The starting design is a 94-residue minibinder against a bacterial DGQHR domain-containing protein. Every structure and binding effect described here is computed, not measured.

Target: MENEKPNRVRYTASNITQNKKRFYSLSVPMEVLSKCCYATPREEDPIEGFQRVLDKKRAMQIAHYIDEEGGTIPSAVILSAQEVADVEVIGKGRTIEFTINPKSFLIIDGQHRVYGFSLAKSTLRIPVIIYTGLTKKEEAILFIDVNSKQKSVPTELLLDIKRMAEREGSVEQILRDIFDTFDESSDSILLGKLSPREKSKNKISRVTFNG

Starting design: MTKKQLEAIKKLILIIYIQKLKEFLRRNGRTEDLAKAEAFEKDFLEGVANGINQLQPLVDFMLSIMIEDDEELAHIIMSFYQQFMDVEEEEEAQ

Backbone model:
């Protein structure tokens, strides 16, 4: 029963430095990734339920692609190491060792792939990039840069001469438009989950318009 | 979901996250940054009401006031970006 090493694993890796950022390129089994990666936490808010359905749909598509269609995952999952991962570089920089913990790695890119790996029945090794030593600001910047799908340029500001007639207030107009959009559809159950926060949240002057 | 409904959800995400930002700043006593956020919000909400995509402006604003180890703000930025882009991806698939 001696002191067991915690859940630590070792993989051969390539050490890469670009513009003073250090990262490692390696392959990792799907089942390891599903145990040691996390996405940005979701708070309980009006849209969390909708986003959970989207996440699951996309993850199931990935699992089906892998399991039933002979799919491959050539795009690397990009991770940022956290303190609990206790990343150590050994073997003259050619081996990386880390702890398997649910909070070991923040997912910078590949959230739905990793979720899909937890659903899949196949076993594959996945290309992975692990950044070490990032500050929280650097993590956020990297996340934005990597996930900018041709839309990372400033939002196109169209010079629209739109009438602002009959506006009561920007927020209240926006909320009214949202509710009108959903009331016109058959998605009333979903609308209940997408309503603004409850009146008990005590928002200024919004009480009378919420259904 | 229809494209109109997905656009409405994007507007909701924008409103929610400007409020989360202000609450974070207030909670952490960052009164100068909160004043900047309130000034930014006025133009931001007008843009949303006019159908102008405000993803990048809000991201840029949050990064402009972020300090190096601001974990909560980093999570706010990343959650906002991911949720907004997930909806845009669904909209493009329509």
């Amino acid at each position: 029963m001696e002191n067991e090493k915690p859940n630590r694993v070792r993989y051969t890796a390539s050490n890469i430095t670009q513009n003073k950022k250090r990262f490692y390129s390696l392959s990792v089994p799907m089942e390891v990734l599903s145990k040691c990666c996390y996405a940005t936490p979701r708070e309980e808010d009006p849209i969390e339920g909708f986003q959970r359905v989207l996440d699951k749909k996309r993850a199931m598509q990935i699992a089906h692609y892998i399991d039933e269609e002979g799919g491959t995952i050539p795009s690397a999952v990009i991770l940022s190491a956290q303190e609990v991962a206790d990343v150590e570089v050994i073997g003259k920089g050619r081996t990386i060792e880390f702890t398997i913990n649910p909070k070991s790695f923040l997912i910078i890119d590949g959230q739905h792939r990793v979720y899909g790996f937890s659903l899949a029945k196949s076993t594959l090794r996945i290309p992975v990039i692990i950044y070490t030593g990032l500050t929280k600001k650097e993590e956020a910047i990297l996340f934005i840069d990597v996930n900018s799908k041709q839309k990372s340029v400033p939002t196109e500001l169209l010079l629209d001469i739109k009438r602002m007639a009959e506006r009561e207030g920007s927020v209240e107009q926006i909320l009214r438009d949202i509710f009108d959009t959903f009331d016109e559809s058959s998605d009333s159950i979903l609308l209940g989950k997408l309503s603004p926060r409850e009146k008990s949240k005590n928002k200024i002057s919004r009480v009378t318009f919420n259904g | 979901m229809t494209k109109k409904q997905l656009e409405a959800i994007k507007k909701l995400i924008l409103i929610i996250y400007i409020q989360k930002l202000k609450e974070f700043l207030r909670r952490n006593g960052r009164t100068e940054d909160l004043a900047k956020a309130e000034a930014f919000e006025k133009d931001f909400l007008e843009g949303v009401a006019n159908g102008i995509n405000q993803l990048q402006p809000l991201v840029d604003f949050m990064l402009s006031i972020m300090i190096e180890d601001d974990e909560e703000l980093a999570h706010i930025i990343m959650s906002f970006y991911q949720q907004f882009m997930d909806v845009e991806e669904e909209e493009e698939a329509q």

Binder helix 1 lays hydrophobic side chains against target Ile47, Phe50 and Phe182, while its Lys20 pairs with target Glu43 and Asp45. The loop carrying binder Met66 and Glu68 meets the start of a target helix at Lys136 and Lys137. Binder helix 4 runs past target Ala140, Phe143 and Ile144, then presents acidic residues to target Lys57, Arg58 and Lys149. Each mutant is compared with the reference, the best design so far, beginning with this one.

## Mutant 1: M66D/D86Q

With M66D/D86Q, computed binding goes down sharply, and no reliable pose emerges. In the reference, binder Met66 rests against target Lys136, Lys137 and Ala140, and binder Asp86 forms a salt bridge with target Arg58. Losing either the nonpolar packing or the charge pair could be responsible.

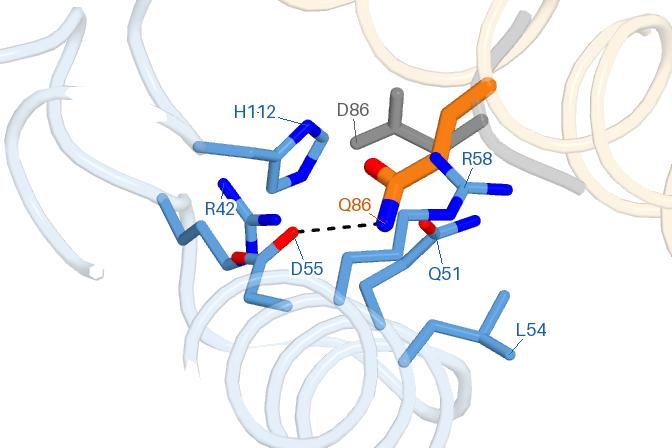
D86Q near target Arg42, Asp55 and Arg58, with the old side chain gray, the new one orange and target residues blue. In every panel, a dashed line is a polar contact in that particular model; the text counts only contacts that most of the models share.

## Mutant 2: V59I

Computed binding goes down with V59I, in helix 3. Both side chains touch target Ile144, so the extra carbon finds no new partner. Elsewhere, binder Asp86 gains a salt bridge to target Arg42, while binder Lys20 loses its bridge to target Asp45. The site may favor valine's smaller size.

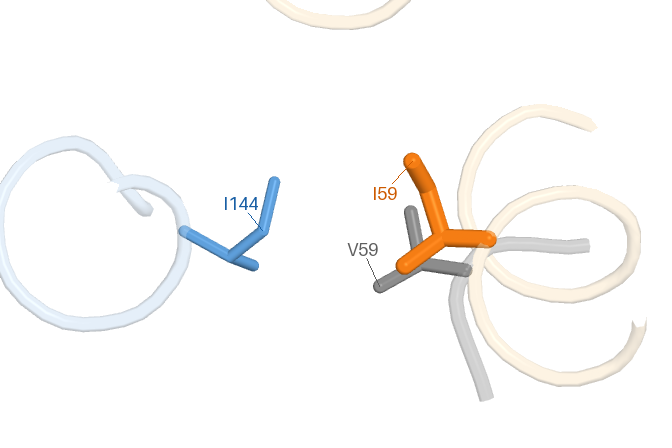
V59I beside target Ile144.

## Mutant 3: I52K/E92W

I52K/E92W sends computed binding down. Binder loop position 52 has no lasting target contact before or after, and position 92, in helix 4, only grazes target Lys151 either way. The contacts do not explain the decline.

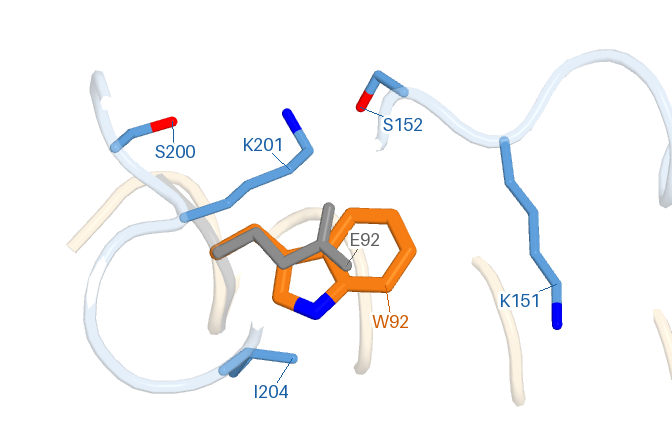
E92W near target Lys151 and Ser152, with the old binder overlaid on the new pose.

## Mutant 4: N53H/E89L

For N53H/E89L, computed binding goes down. Binder loop position 53 stays free of the target. In helix 4, Glu89 forms salt bridges with target Arg58 and Lys149, whereas leucine merely brushes Arg58, and the binder shifts. The missing charge is the likelier cause, although neither change is tested alone.

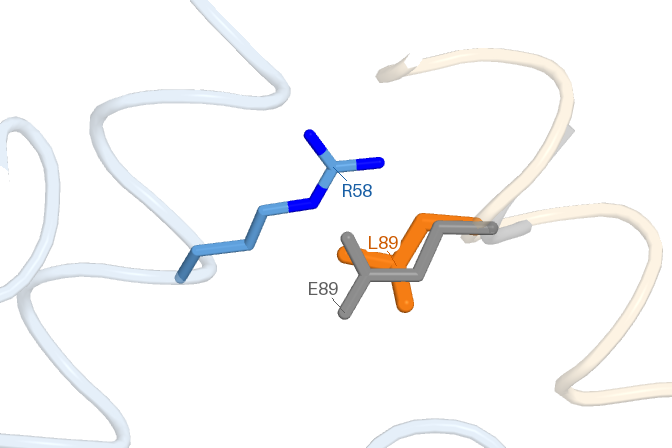
E89L beside target Arg58, with the old binder overlaid on the new pose.

## Mutant 5: M78F

M78F brings computed binding down. Met78, in binder helix 4, nestles among target Leu106, Ala140 and Phe143. Phenylalanine keeps these partners and adds target Thr40 and Glu139. Touching more need not mean fitting better: a rigid ring may suit this hollow less well than a flexible chain.

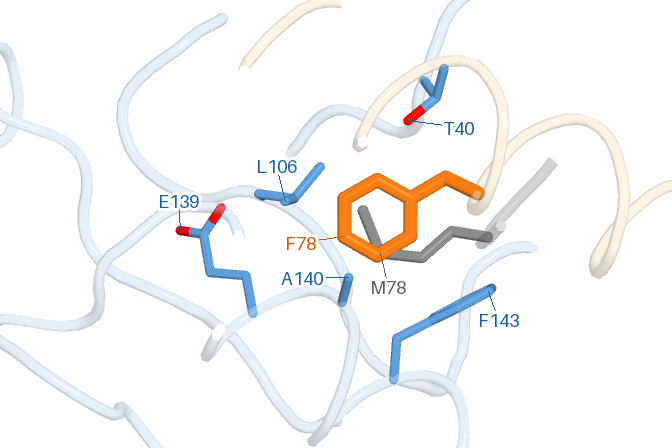
M78F among target Thr40, Leu106, Glu139, Ala140 and Phe143.

## Mutant 6: K20Y/Q56L

Computed binding goes far down with K20Y/Q56L, and the binder cannot be placed with confidence. Tyrosine lacks the charge that pairs binder Lys20 with target Glu43 and Asp45, a plausible cause. Gln56, in binder helix 3, has no stable target contact to lose, but its replacement may also matter.

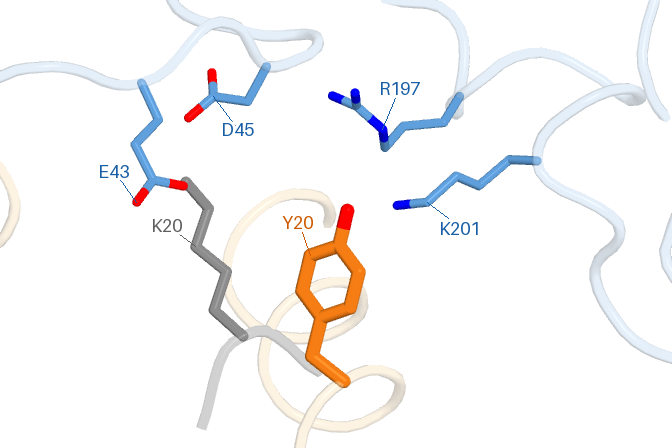
K20Y near target Glu43 and Asp45, with the mutant overlaid on the reference pose.

## Mutant 7: I52E/E68D

Under I52E/E68D, computed binding goes down. Binder position 52 again finds no steady partner. Binder Asp68 keeps the loop's backbone hydrogen bonds to target Lys136 and Lys137, but loses glutamate's hydrogen bond to target Thr135 and its packing against Lys137. Shorter reach may be the problem, though I52E could contribute.

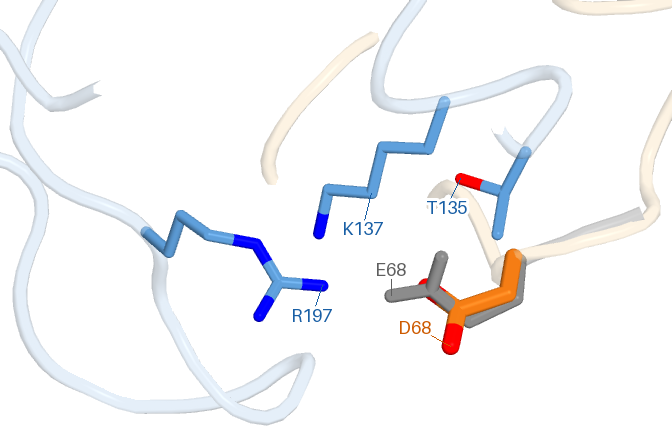
E68D near target Thr135 and Lys137, with the old binder overlaid on the new pose.

## Mutant 8: K20N/D70W

K20N/D70W drives computed binding steeply down, leaving no dependable pose. Binder loop residue Asp70 only skims target Lys136 in the reference, while neutral asparagine cannot replace the salt bridges of binder Lys20. This again suggests that the target's acidic patch favors a positive partner, though the bulky tryptophan may share the blame.

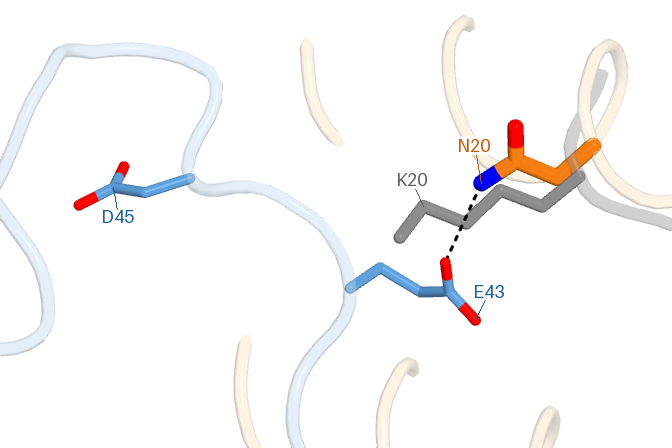
K20N beside target Glu43 and Asp45.

## Mutant 9: N50L

Computed binding holds about level with N50L. Asn50, in binder helix 2, lies against target Met164; leucine makes only glancing contact with it and with target Ile161. The added hydrophobic surface seems to find little to grip, and the reference is kept.

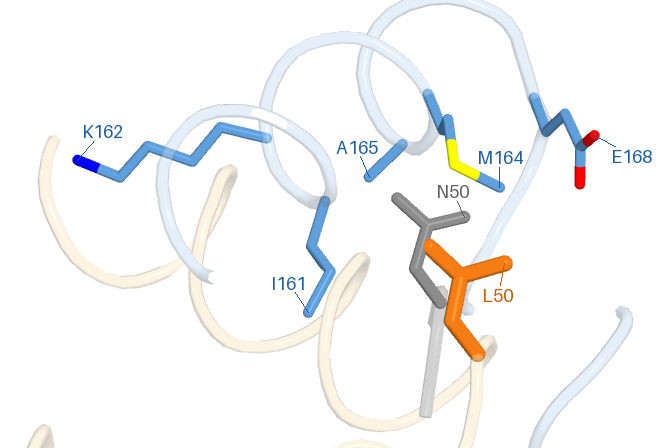
N50L near target Ile161 and Met164.

## Mutant 10: Q56F/D69E

With Q56F/D69E, computed binding goes down a long way, and the pose becomes uncertain. In the reference, binder Gln56 has no regular partner and binder Asp69 sits lightly against target Thr135 and Lys136. Such sparse contacts leave the large drop unexplained.

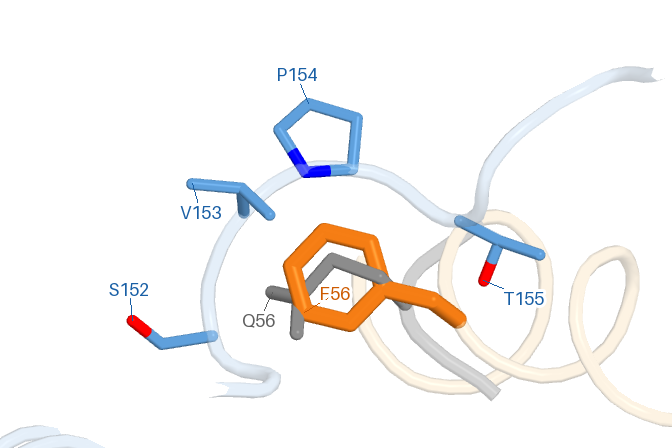
Q56F near target Val153, Pro154 and Thr155, with the mutant overlaid on the reference pose.

## Mutant 11: M66S/E68D

Computed binding goes down for M66S/E68D. The binder loop keeps its backbone hydrogen bonds, but the small Ser66 gives up methionine's packing against target Lys136 and Ala140, and binder Asp68 again lacks the hydrogen bond to target Thr135. Side chains thus appear to matter in this loop, although their shares cannot be separated.

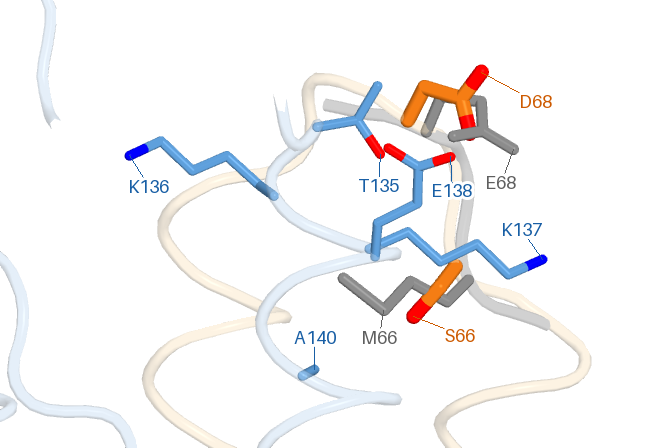
M66S/E68D beside target Thr135, Lys136, Lys137 and Ala140.

## Mutant 12: H75Y

H75Y takes computed binding up. His75, in binder helix 4, leans on target loop residues Thr40 and Pro41. Tyrosine retains these, reaches target Leu106 and hydrogen-bonds to target Tyr38. Its longer, hydroxyl-tipped ring probably suits this partly nonpolar, partly polar site.

The pose also adjusts: binder Glu71 gains a salt bridge to target Lys136, and binder Met78 and Ser79 engage target Thr40. This mutant becomes the reference.

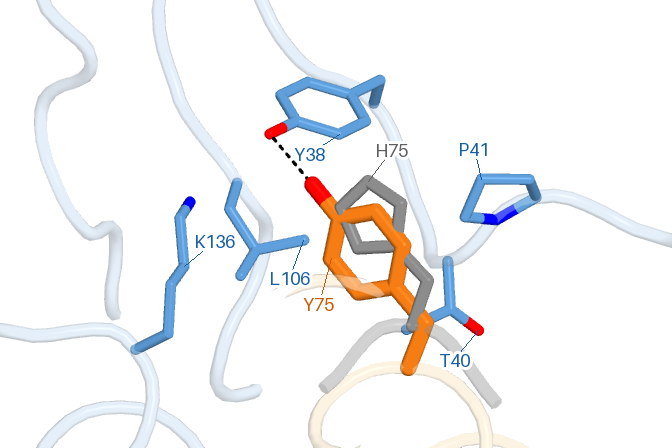
H75Y among target Tyr38, Thr40, Pro41 and Leu106.

## Mutant 13: Y75M

With Y75M, computed binding goes down. Methionine touches target Tyr38 but loses the hydrogen bond and the packing against target Thr40, Pro41 and Leu106. The binder moves, and its Glu71 loses the bridge to target Lys136. Hydrophobicity alone seems insufficient here, and Tyr75 stays.

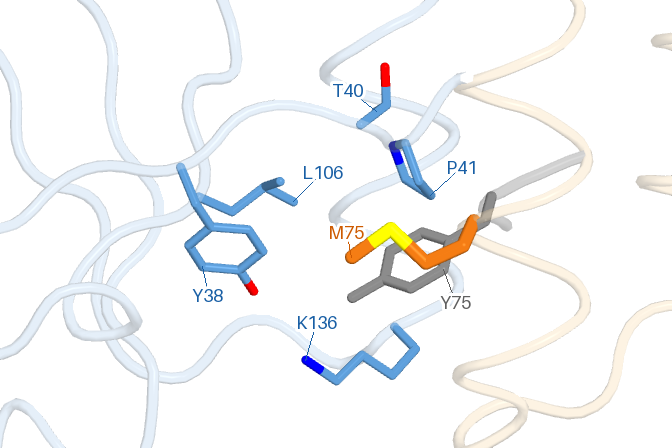
Y75M among target Tyr38, Thr40, Pro41 and Leu106.

## Mutant 14: D43L/I67Q

Computed binding goes up with D43L/I67Q. Position 43, in binder helix 2, makes no consistent target contact in either form, and binder loop position 67 still only brushes target Lys137. The pose shifts, and binder Met66 recovers its starting contact with target Ala140. The benefit may be indirect, perhaps through leucine's greater preference for helices or a reseated loop, but neither change can be credited alone. Both join H75Y in the reference.

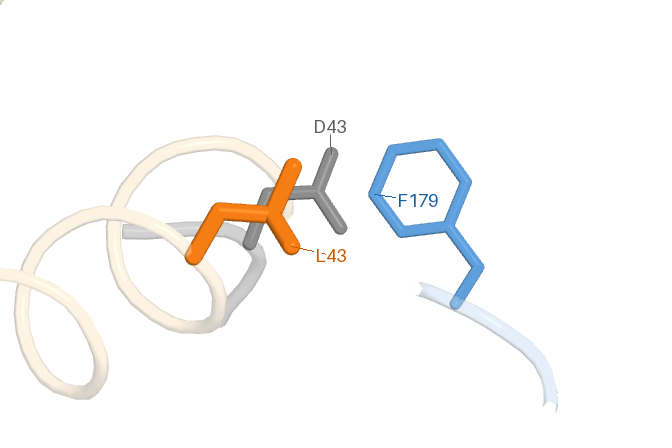
D43L and target Phe179, with the old binder overlaid on the new pose.

## Mutant 15: D86E

D86E sends computed binding sharply down. Asp86, in binder helix 4, packs against target Arg58 and forms a salt bridge with it. Glutamate keeps only the backbone hydrogen bond there, engaging target Arg42 and His112 instead, and remains near the like-charged target Asp55. The pose changes, and binder Ser79 loses its hydrogen bond to target Thr40. With charge conserved, side-chain length is the probable cause.

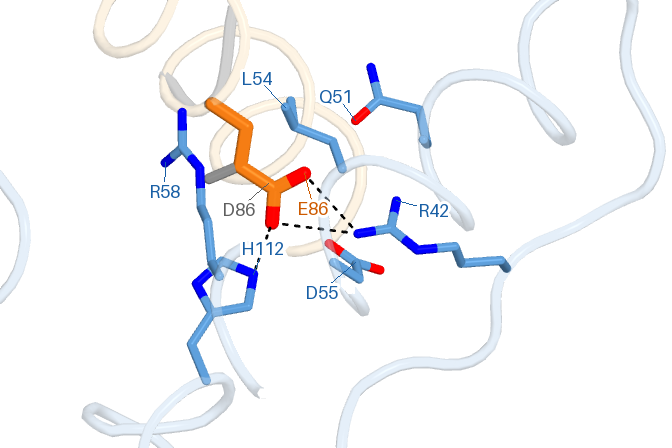
D86E near target Arg42, Asp55, Arg58 and His112, with the old binder overlaid on the new pose.

## The final design

The best design carries D43L/I67Q/H75Y. Its computed binding is far above that of the start, and its interface is confidently predicted.

Final sequence: MTKKQLEAIKKLILIIYIQKLKEFLRRNGRTEDLAKAEAFEKLFLEGVANGINQLQPLVDFMLSIMQEDDEELAYIIMSFYQQFMDVEEEEEAQ

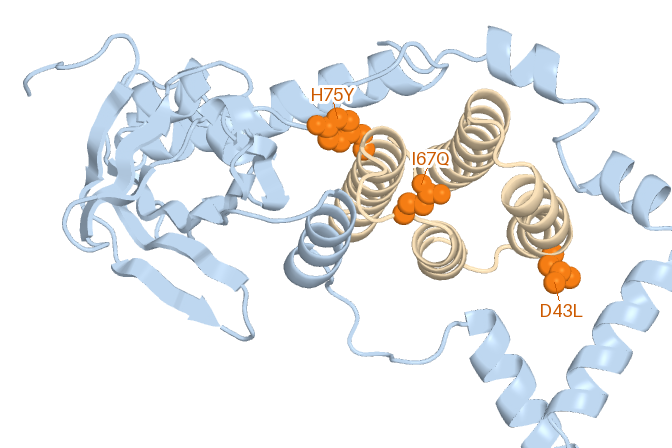
The final complex, with the target pale blue, the binder pale orange and side chains that differ from the start as orange spheres.

## What this target wants

The predictions favor an interface built around binder helix 4. Tyrosine is the best residue tried at position 75, where it both packs and hydrogen-bonds. Flexible Met78, with Ile77 and Tyr81, covers the target's hydrophobic patch around Ala140, Phe143 and Ile144. Binder Asp86, Glu89 and Glu90 supply negative charge for target Lys57, Arg58 and Lys149, with the shorter acid strongly preferred at 86.

On binder helix 1, the favored design keeps nonpolar residues against target Ile47 and Phe50, and a positive Lys20 facing target Glu43 and Asp45. In the binder loop it keeps the long side chains of Met66 and Glu68. Support for binder positions 20, 66, 68 and 89 comes only from paired changes.

The predictions argue against enlarging binder Val59 to isoleucine, Met78 to phenylalanine or Asp86 to glutamate. More tentatively, they disfavor neutralizing salt bridges, shortening the loop's contacting side chains and placing hydrophobic residues at binder position 56.